The binder covers a surface of the HNH nuclease domain-containing protein from Marvinvirus that runs across loops, strand and helices, mixing aromatic and aliphatic side chains with charged ones. The binder is an antibody Fv. All structures and binding outcomes here come from prediction, and none has been measured.

Target: MNEQRCTVLVRRRAGSLDPGLDEHSEYLPCEVCGKYAKNLERHHRQFRSRGGLWVPSNILLLCPVCHLSATEEREWTREYGMNVSERQVPEEVPVKLWHEPRMVCLHDDGSFTPAIL

Starting design: VH: EVQLLESGGGLVQPGGSLRLSCAASGFSLIVISDSWVRQAPGKGLEWVSSIYIGSGSTYYADSVKGRFTISRDNSKNTLYLQMNSLRAEDTAVYYCARETVAYDENGKFNQVWGQGTTVTVSS VL: QAVLTQPASLSASPGASASLTCTLRSGISISPPIVYWYQQKPGSPPQYLLRYLPEFFKQQGSGVPSRFSGSKDASANAGILLISGLQSEDEADYYCMIESSAGQVFGGGTKLTVL

Computed backbone of the complex, before any changes:
């Protein structure tokens, strides 16, 4: 999947809580902390240096604070599923979204489903 | 600012039913979840039920599963709690609470609580 | 099933600091990264104070003073509410809460007395 198509799906997922938002909206929420911003960054859960791809299951839309924390691989970011090792499959690693009490698995069609623990 | 006002409490016999309402005002905020939390006289806070806006998923404390139903009417911006098969241990002040994020570049998280409505289950 | 344990009471002097703990019970598999804190004064509803993630810092509720702060003690599996510069109006009940896949869990509350 190319970067542009992946970005469309990820932005659509990020805005899915509010039916008035879409992939073109100026402000969208950070997928982890829920802070609305226009300077959101696309984070590779499995880093590009570790073979991470441009696919919705591997990409989170994050504010700069959350993105820096995930890039630094802080302990809480692993607990949130924001980091995926090269041995893991991003779609199989649960992530904690700001608006869901259950951790979810992200899918490459831009959807997500509750994770089974 | 979001303001929440509960209603529908009262005195009811064991086995009876009540429907609580929580009217919300304020539209400039994105709602994450709505919850019911209760507090028995002289006791701590006890979560009762929540509804999450994104998934539409509902959750219940084990003590109320099968007896209570949480719902929302988006057109009226109102949260409900239908309480059936009431027991003496359901006697409490019932609060509604709303998690929100401001729709602006600050994106501030907040949680607002109502003043509560009293449910008394007694013969 | 998650269980949050708080001391029933705590006393501290005006101007001092109070450290309120919220311990997740050993043997419970829930390890939530966000701890929520609430204040409740007699006759009033609870008020949201803050929630804590180390890298988010804290997300204060509206009108909550900066002398309220959150932290986490990983070795004790506990959340901490720190209130510095204690004032008489800080005398209240304090509750912690976490969200889990099964719902919300409140601690039993701590009654803070400012002497």
């Amino acid at each position: 999947m190319n970067e542009q198509r992946c970005t469309v799906l990820v932005r659509r997922r990020a805005g899915s809580l509010d039916p008035g938002l879409d992939e073109h909206s100026e402000y969208l929420p950070c997928e982890v902390c829920g802070k609305y911003a226009k300077n959101l960054e696309r984070h590779h859960r499995q880093f590009r240096s570790r073979g991470g791809l441009w696919v919705p299951s591997n990409i989170l839309l994050l504010c700069p604070v959350c993105h820096l924390s995930a890039t630094e691989e802080r302990e809480w970011t692993r607990e949130y599923g924001m980091n995926v090792s090269e041995r893991q499959v991003p779609e199989e690693v649960p992530v904690k979204l700001w608006h869901e009490p259950r951790m979810v698995c992200l899918h490459d069609d831009g959807s997500f489903t509750p994770a089974i623990l | 600012e979001v303001q929440l006002l509960e209603s529908g409490g009262g005195l009811v016999q064991p086995g009876g039913s009540l429907r609580l309402s929580c009217a919300a005002s304020g539209f400039s905020l994105i709602v994450i979840s709505d919850s019911w939390v209760r507090q028995a006289p002289g006791k701590g806070l006890e979560w009762v039920s929540s509804i999450y806006i994104g998934s539409g998923s509902t959750y219940y404390a084990d003590s109320v599963k099968g007896r209570f139903t949480i719902s929302r009417d988006n057109s009226k911006n109102t949260l409900y709690l239908q309480m059936n098969s009431l027991r003496a241990e359901d006697t409490a002040v019932y609060y509604c609470a709303r998690e929100t994020v401001a729709y602006d570049e600050n994106g501030k998280f907040n949680q607002v609580w109502g003043q509560g409505t009293t449910v008394t289950v007694s013969s | 099933q998650a269980v949050l344990t708080q001391p029933a009471s705590l006393s501290a002097s005006p101007g001092a600091s109070a450290s309120l703990t919220c311990t997740l019970r050993s043997g419970i598999s829930i390890s939530p990264p966000i701890v929520y804190w609430y204040q409740q004064k007699p006759g009033s509803p609870p008020q949201y104070l803050l929630r804590y993630l180390p890298e988010f810092f804290k997300q204060q509720g509206s009108g909550v003073p900066s002398r309220f702060s959150g932290s986490k003690d990983a070795s004790a599996n506990a959340g901490i509410l720190l209130i510095s510069g204690l004032q008489s109006e800080d005398e209240a009940d304090y509750y912690c809460m976490i969200e889990s896949s099964a719902g919300q869990v409140f601690g039993g509350g701590t009654k803070l007395t400012v002497l």

Binder residues are marked HC (heavy chain) or LC (light chain), and unmarked residues belong to the target. Numbering is sequential along each chain.

## Step 1: HC Y103R

HC Tyr103, in CDR-H3, lies against the target's Leu21 and Tyr36. True or false: with HC Y103R, predicted binding falls below that of the starting design?

False: it improves, and the change is kept. The arginine forms a salt bridge with Asp18, and this charge pairing probably outweighs the lost ring contacts.

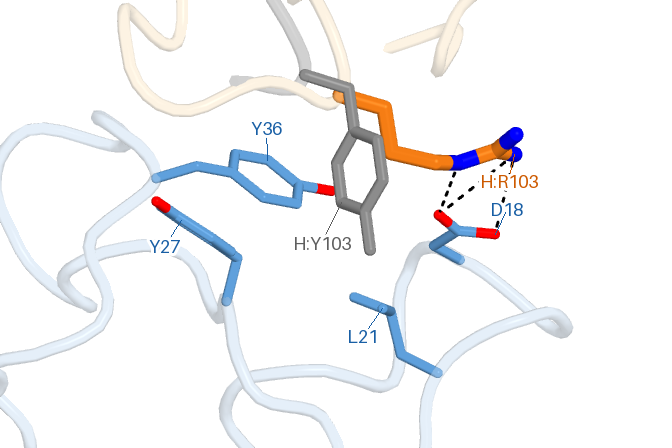
HC Y103R beside Asp18, Leu21, Tyr27 and Tyr36, with the old side chain gray, the new one orange and target residues blue. These views use one predicted model apiece and draw its polar contacts as dashes; the text goes by what most predictions agree on, which may be fewer bonds.

## Step 2: HC Y59W

HC Tyr59, in CDR-H2, touches Pro101 and Arg102 and hydrogen-bonds to the latter. Is HC Y59W predicted to bind better than the best design so far?

No, it is predicted to be worse, so tyrosine stays. Tryptophan still meets Arg102 but loses Pro101 and the hydrogen bond. Its larger ring may fit poorly against this loop.

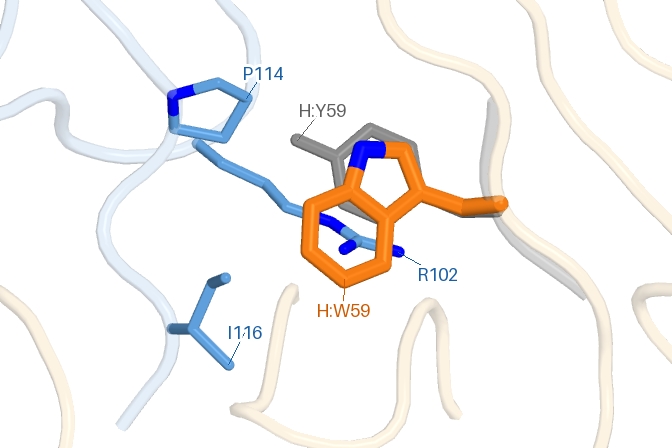
HC Y59W near Arg102, Pro114 and Ile116, with the old binder laid onto the new pose.

## Step 3: HC I30V/V101M and LC F57L

HC Ile30 contacts Leu17, Asp18 and Tyr36; HC Val101 contacts Tyr36 and Trp98; LC Phe57 contacts Cys33, Cys66 and Trp76. After these changes, does predicted binding go down?

No, it goes up, and all three are carried forward. HC Val30 keeps the same partners, HC Met101 adds Gly34, and LC Leu57 rests against Val65 and Trp76. The long, flexible methionine may fill its space better, though this step cannot separate the contributions.

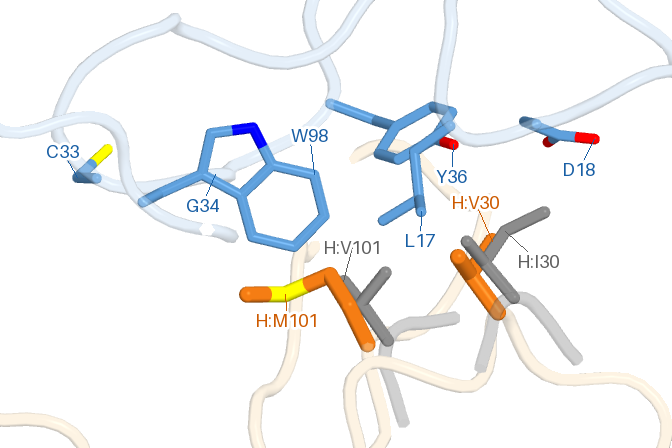
HC V101M and I30V among Leu17, Asp18, Gly34, Tyr36 and Trp98.

## Step 4: HC I32E/G107Q and LC P32I

HC Ile32 sits against Trp98 and His99, and HC Gly107 grazes Lys35 and Tyr36. LC Pro32 touches Glu79 and makes a backbone hydrogen bond to Tyr80. Is this variant expected to bind worse?

Yes, far worse, and it is dropped. The binder can no longer be placed reliably on the target, so there are no new contacts to read. Putting a charge against Trp98 is one plausible cost, but any of the changes could contribute.

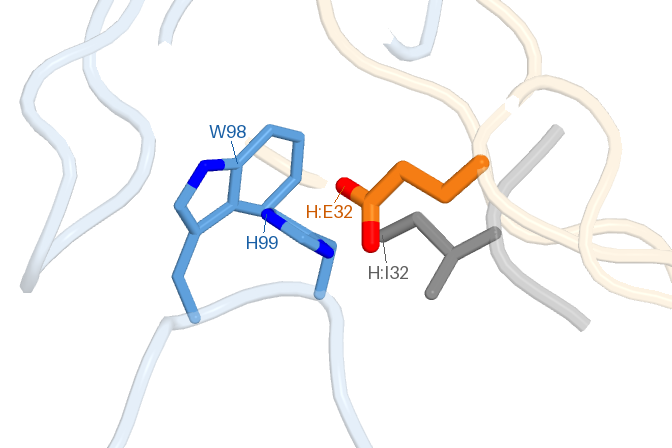
HC I32E beside Trp98 and His99.

## Step 5: HC S55K/R103F/G107W

HC Ser55 hydrogen-bonds to Glu100, HC Arg103 pairs with Asp18 and touches Tyr36, and HC Gly107 skims Lys35 and Tyr36. True or false: with these changes, modelled binding falls short of the best design so far?

True, by a wide margin, and none is kept. No trustworthy arrangement of the complex emerges. Phenylalanine cannot form the salt bridge, and lysine and tryptophan may crowd sites that held small residues, but the blame cannot be apportioned.

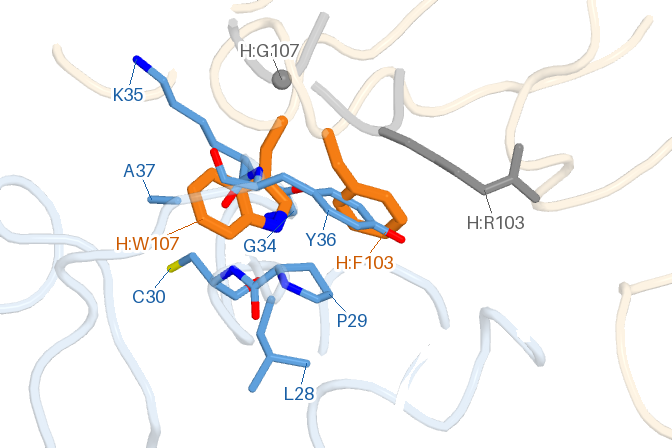
HC G107W and R103F near Gly34, Lys35 and Tyr36, with the variant laid onto the earlier design's pose.

## Step 6: HC S55R/M101V/N106E

HC Ser55 hydrogen-bonds to Glu100, HC Met101 spans Gly34, Tyr36 and Trp98, and HC Asn106 just reaches Lys35. Is this variant predicted to be the better binder?

No, it is predicted to be worse and is set aside. HC Arg55 leaves Glu100 to touch Phe112 and hydrogen-bond to its backbone. HC Val101 loses Gly34, while HC Glu106 makes a backbone hydrogen bond to Lys35. The new bonds apparently do not repay the losses.

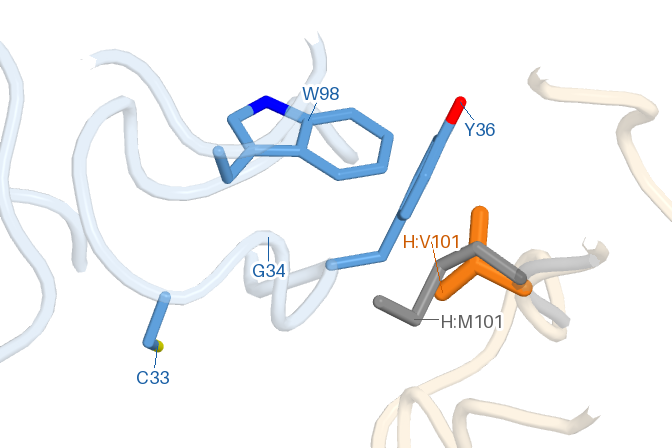
HC M101V beside Cys33, Gly34, Tyr36 and Trp98.

## Step 7: HC V31T and LC V35I/P54T

HC Val31 brushes Leu17, LC Val35 has no lasting target contact, and LC Pro54 lies against Trp76. After these changes, does computed binding drop?

No, it rises, and all three are kept. Each position's contacts stay as they were. Elsewhere, LC Leu57 gains Cys66 and LC Ser31 loses a hydrogen bond to Glu79. Replacing proline may let CDR-L2 settle differently, but the contacts do not clearly explain the gain.

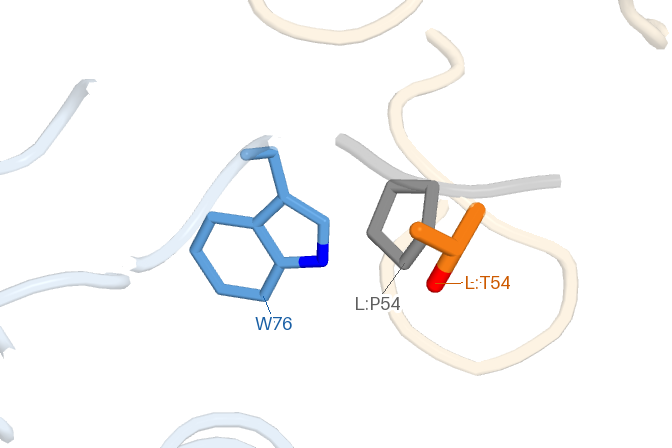
LC P54T beside Trp76, with the old binder laid onto the new pose.

## Step 8: HC I53R

HC Ile53, in CDR-H2, makes only glancing contact with Leu17 at this stage. Is HC I53R expected to bind worse?

No, better, and it joins the best design so far. Arginine lies more fully against Leu17. No salt bridge appears, so the benefit may come from the reach of its long hydrocarbon stem.

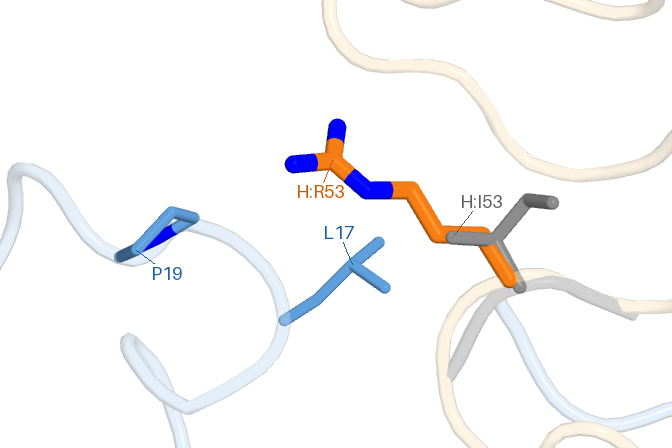
HC I53R beside Leu17 and Pro19.

## Step 9: HC L29G/N110E

Neither HC Leu29, in CDR-H1, nor HC Asn110, in CDR-H3, touches the target consistently. True or false: with HC L29G/N110E, the binder is predicted to lose ground?

False: predicted binding improves, and both changes stay. The new residues also lack steady contacts, but neighboring HC Val30 regains a contact with Asp18. An indirect effect on loop shape is possible, though neither change can be credited alone.

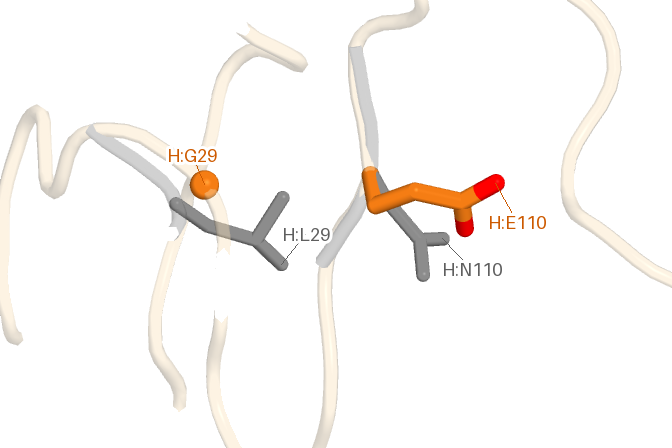
HC L29G and N110E, with no target residue close enough to be drawn.

## Step 10: HC Y59V

HC Tyr59 still contacts Pro101 and Arg102, with a hydrogen bond to the arginine. Is HC Y59V predicted to be the better binder?

No, it is predicted to be comparable, and tyrosine is retained. Valine keeps Pro101 and gives up Arg102, while HC Ser57 also comes to touch Pro101. Together with step 2, this suggests that fit against Pro101 matters more than the hydrogen bond.

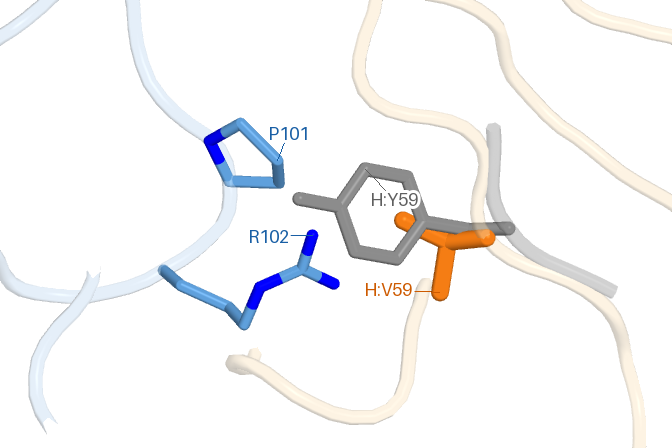
HC Y59V beside Pro101 and Arg102.

## Step 11: HC I32Y/M101W and LC S31R

HC Ile32 and HC Met101 share Trp98, with the methionine also meeting Gly34 and Tyr36. LC Ser31 touches Glu75. After these changes, does predicted binding decline?

Yes, steeply, and they are discarded. HC Tyr32 adds His99, and HC Trp101 trades Tyr36 for Lys35. LC Arg31 finds no steady partner despite the nearby acidic residues, and LC Ser29 loses its hydrogen bond to Glu75. Crowding around Trp98 and a looser hold on Glu75 may both contribute.

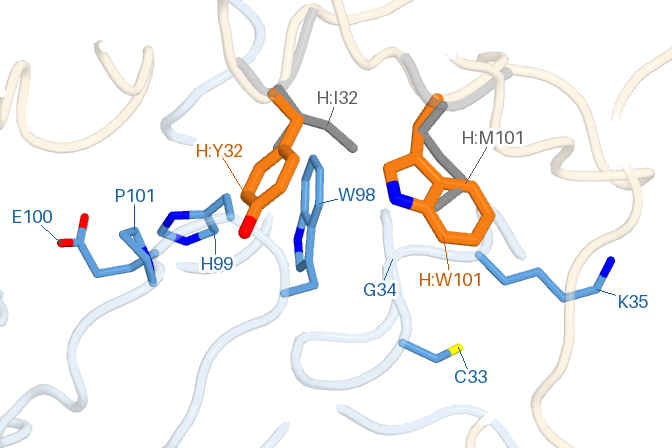
HC M101W and I32Y among Gly34, Lys35, Trp98 and His99.

## Step 12: HC V30T and LC L53V

HC Val30 nestles among Leu17, Asp18 and Tyr36, and LC Leu53 rests on Trp76. Is this variant expected to bind worse?

Yes, much worse, and neither change is kept. HC Thr30 keeps Leu17 and hydrogen-bonds to Tyr36 but loses Asp18, while LC Val53 moves from Trp76 to Tyr80. Other binder residues gain contacts with His99, Glu79 and Arg74 and lose those with Glu75 and Val65. Added polarity at one site and shorter reach at the other may together shift the interface.

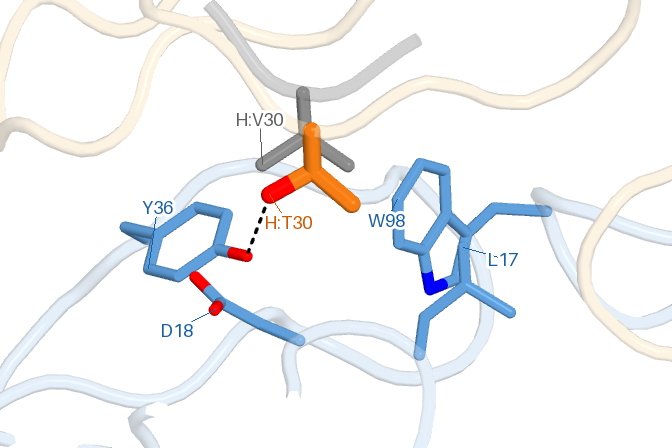
HC V30T among Leu17, Asp18, Tyr36 and Trp98.

## Step 13: HC E105Q and LC S31H/F56Y

HC Glu105 touches and hydrogen-bonds to Tyr27, LC Ser31 meets Glu75, and LC Phe56 grazes Val65. True or false: with these changes, modelled binding is weaker than in the best design so far?

True, far weaker, so the variant is dropped. All three positions keep their neighbors, and LC Leu53 gains Tyr80. However, HC Gln105 lacks the hydrogen bond to Tyr27, and LC Ser29 loses its bond to Glu75. Both losses may matter; a neutral amide generally accepts hydrogen bonds less strongly than a carboxylate.

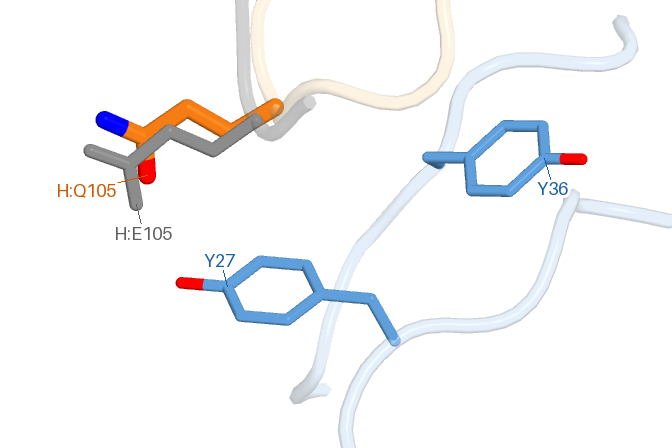
HC E105Q beside Tyr27 and Tyr36.

## Step 14: LC P32V

LC Pro32, in CDR-L1, touches Glu79 and makes a backbone hydrogen bond to Tyr80. Is LC P32V predicted to bind better?

No, about equally, so proline stays. Valine preserves both interactions and also leans on Tyr80, while LC Ser31 exchanges its packing against Glu75 for a hydrogen bond. Either compact nonpolar residue seems to suit this site.

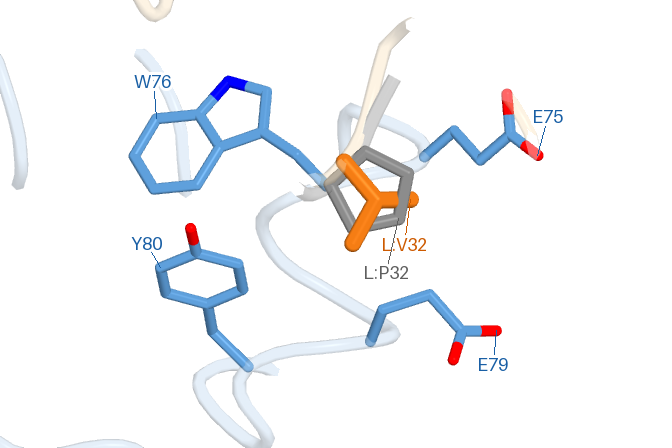
LC P32V near Glu75, Trp76, Glu79 and Tyr80.

## Step 15: HC I32N

HC Ile32, in CDR-H1, lies against Trp98. After HC I32N, does predicted binding go down?

Yes, it does, and isoleucine is retained. Asparagine still touches Trp98, but its polar amide is probably a poorer partner for the ring. A preference for a moderately sized aliphatic residue also fits the glutamate and tyrosine variants, although those carry other changes.

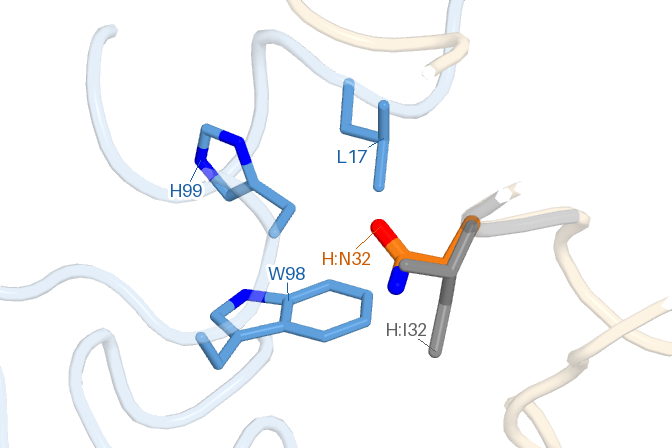
HC I32N near Leu17, Trp98 and His99.

## What the target wants

The best design overall comes from step 9 and is predicted to bind far better than the start. It carries HC L29G/I30V/V31T/I53R/V101M/Y103R/N110E and LC V35I/P54T/F57L.

Final design: VH: EVQLLESGGGLVQPGGSLRLSCAASGFSGVTISDSWVRQAPGKGLEWVSSIYRGSGSTYYADSVKGRFTISRDNSKNTLYLQMNSLRAEDTAVYYCARETMARDENGKFEQVWGQGTTVTVSS VL: QAVLTQPASLSASPGASASLTCTLRSGISISPPIIYWYQQKPGSPPQYLLRYLTEFLKQQGSGVPSRFSGSKDASANAGILLISGLQSEDEADYYCMIESSAGQVFGGGTKLTVL

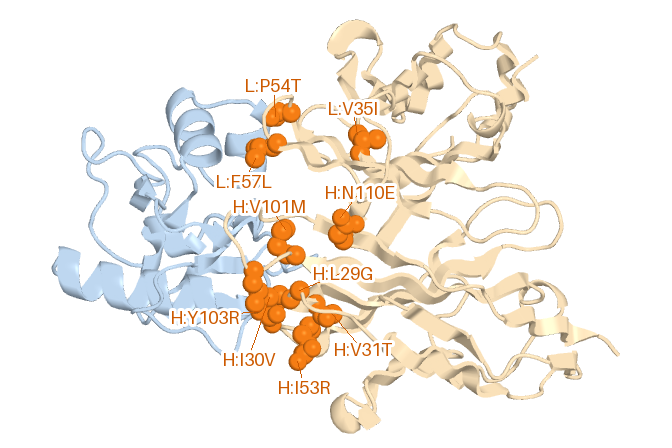
The whole final complex, with the target pale blue, the binder pale orange and side chains that differ from the start as orange spheres.

The predictions favor aliphatic side chains at HC 30, 32 and 101, covering Leu17, Tyr36 and Trp98. Single changes support arginine at HC 103 to pair with Asp18 and at HC 53 to reach Leu17. HC Ser55 and HC Glu105 supply hydrogen bonds to Glu100 and Tyr27 that seem worth preserving, though they are altered only in combinations. HC 59 accepts tyrosine or valine against Pro101.

On the helical side, the favored design surrounds Trp76 with LC Leu53, LC Thr54 and LC Leu57, and LC 32 accepts proline or valine beside Tyr80. LC Ser29 and LC Ser31 hold Glu75; the hydrogen bond from LC Ser29 disappears in several variants predicted to bind far worse.

The predictions argue against asparagine at HC 32 and tryptophan at HC 59. Less certainly, they discourage charge or large rings beside Trp98, polarity at HC 30, and bulky replacements for HC Ser55, HC Gly107 or LC Ser31.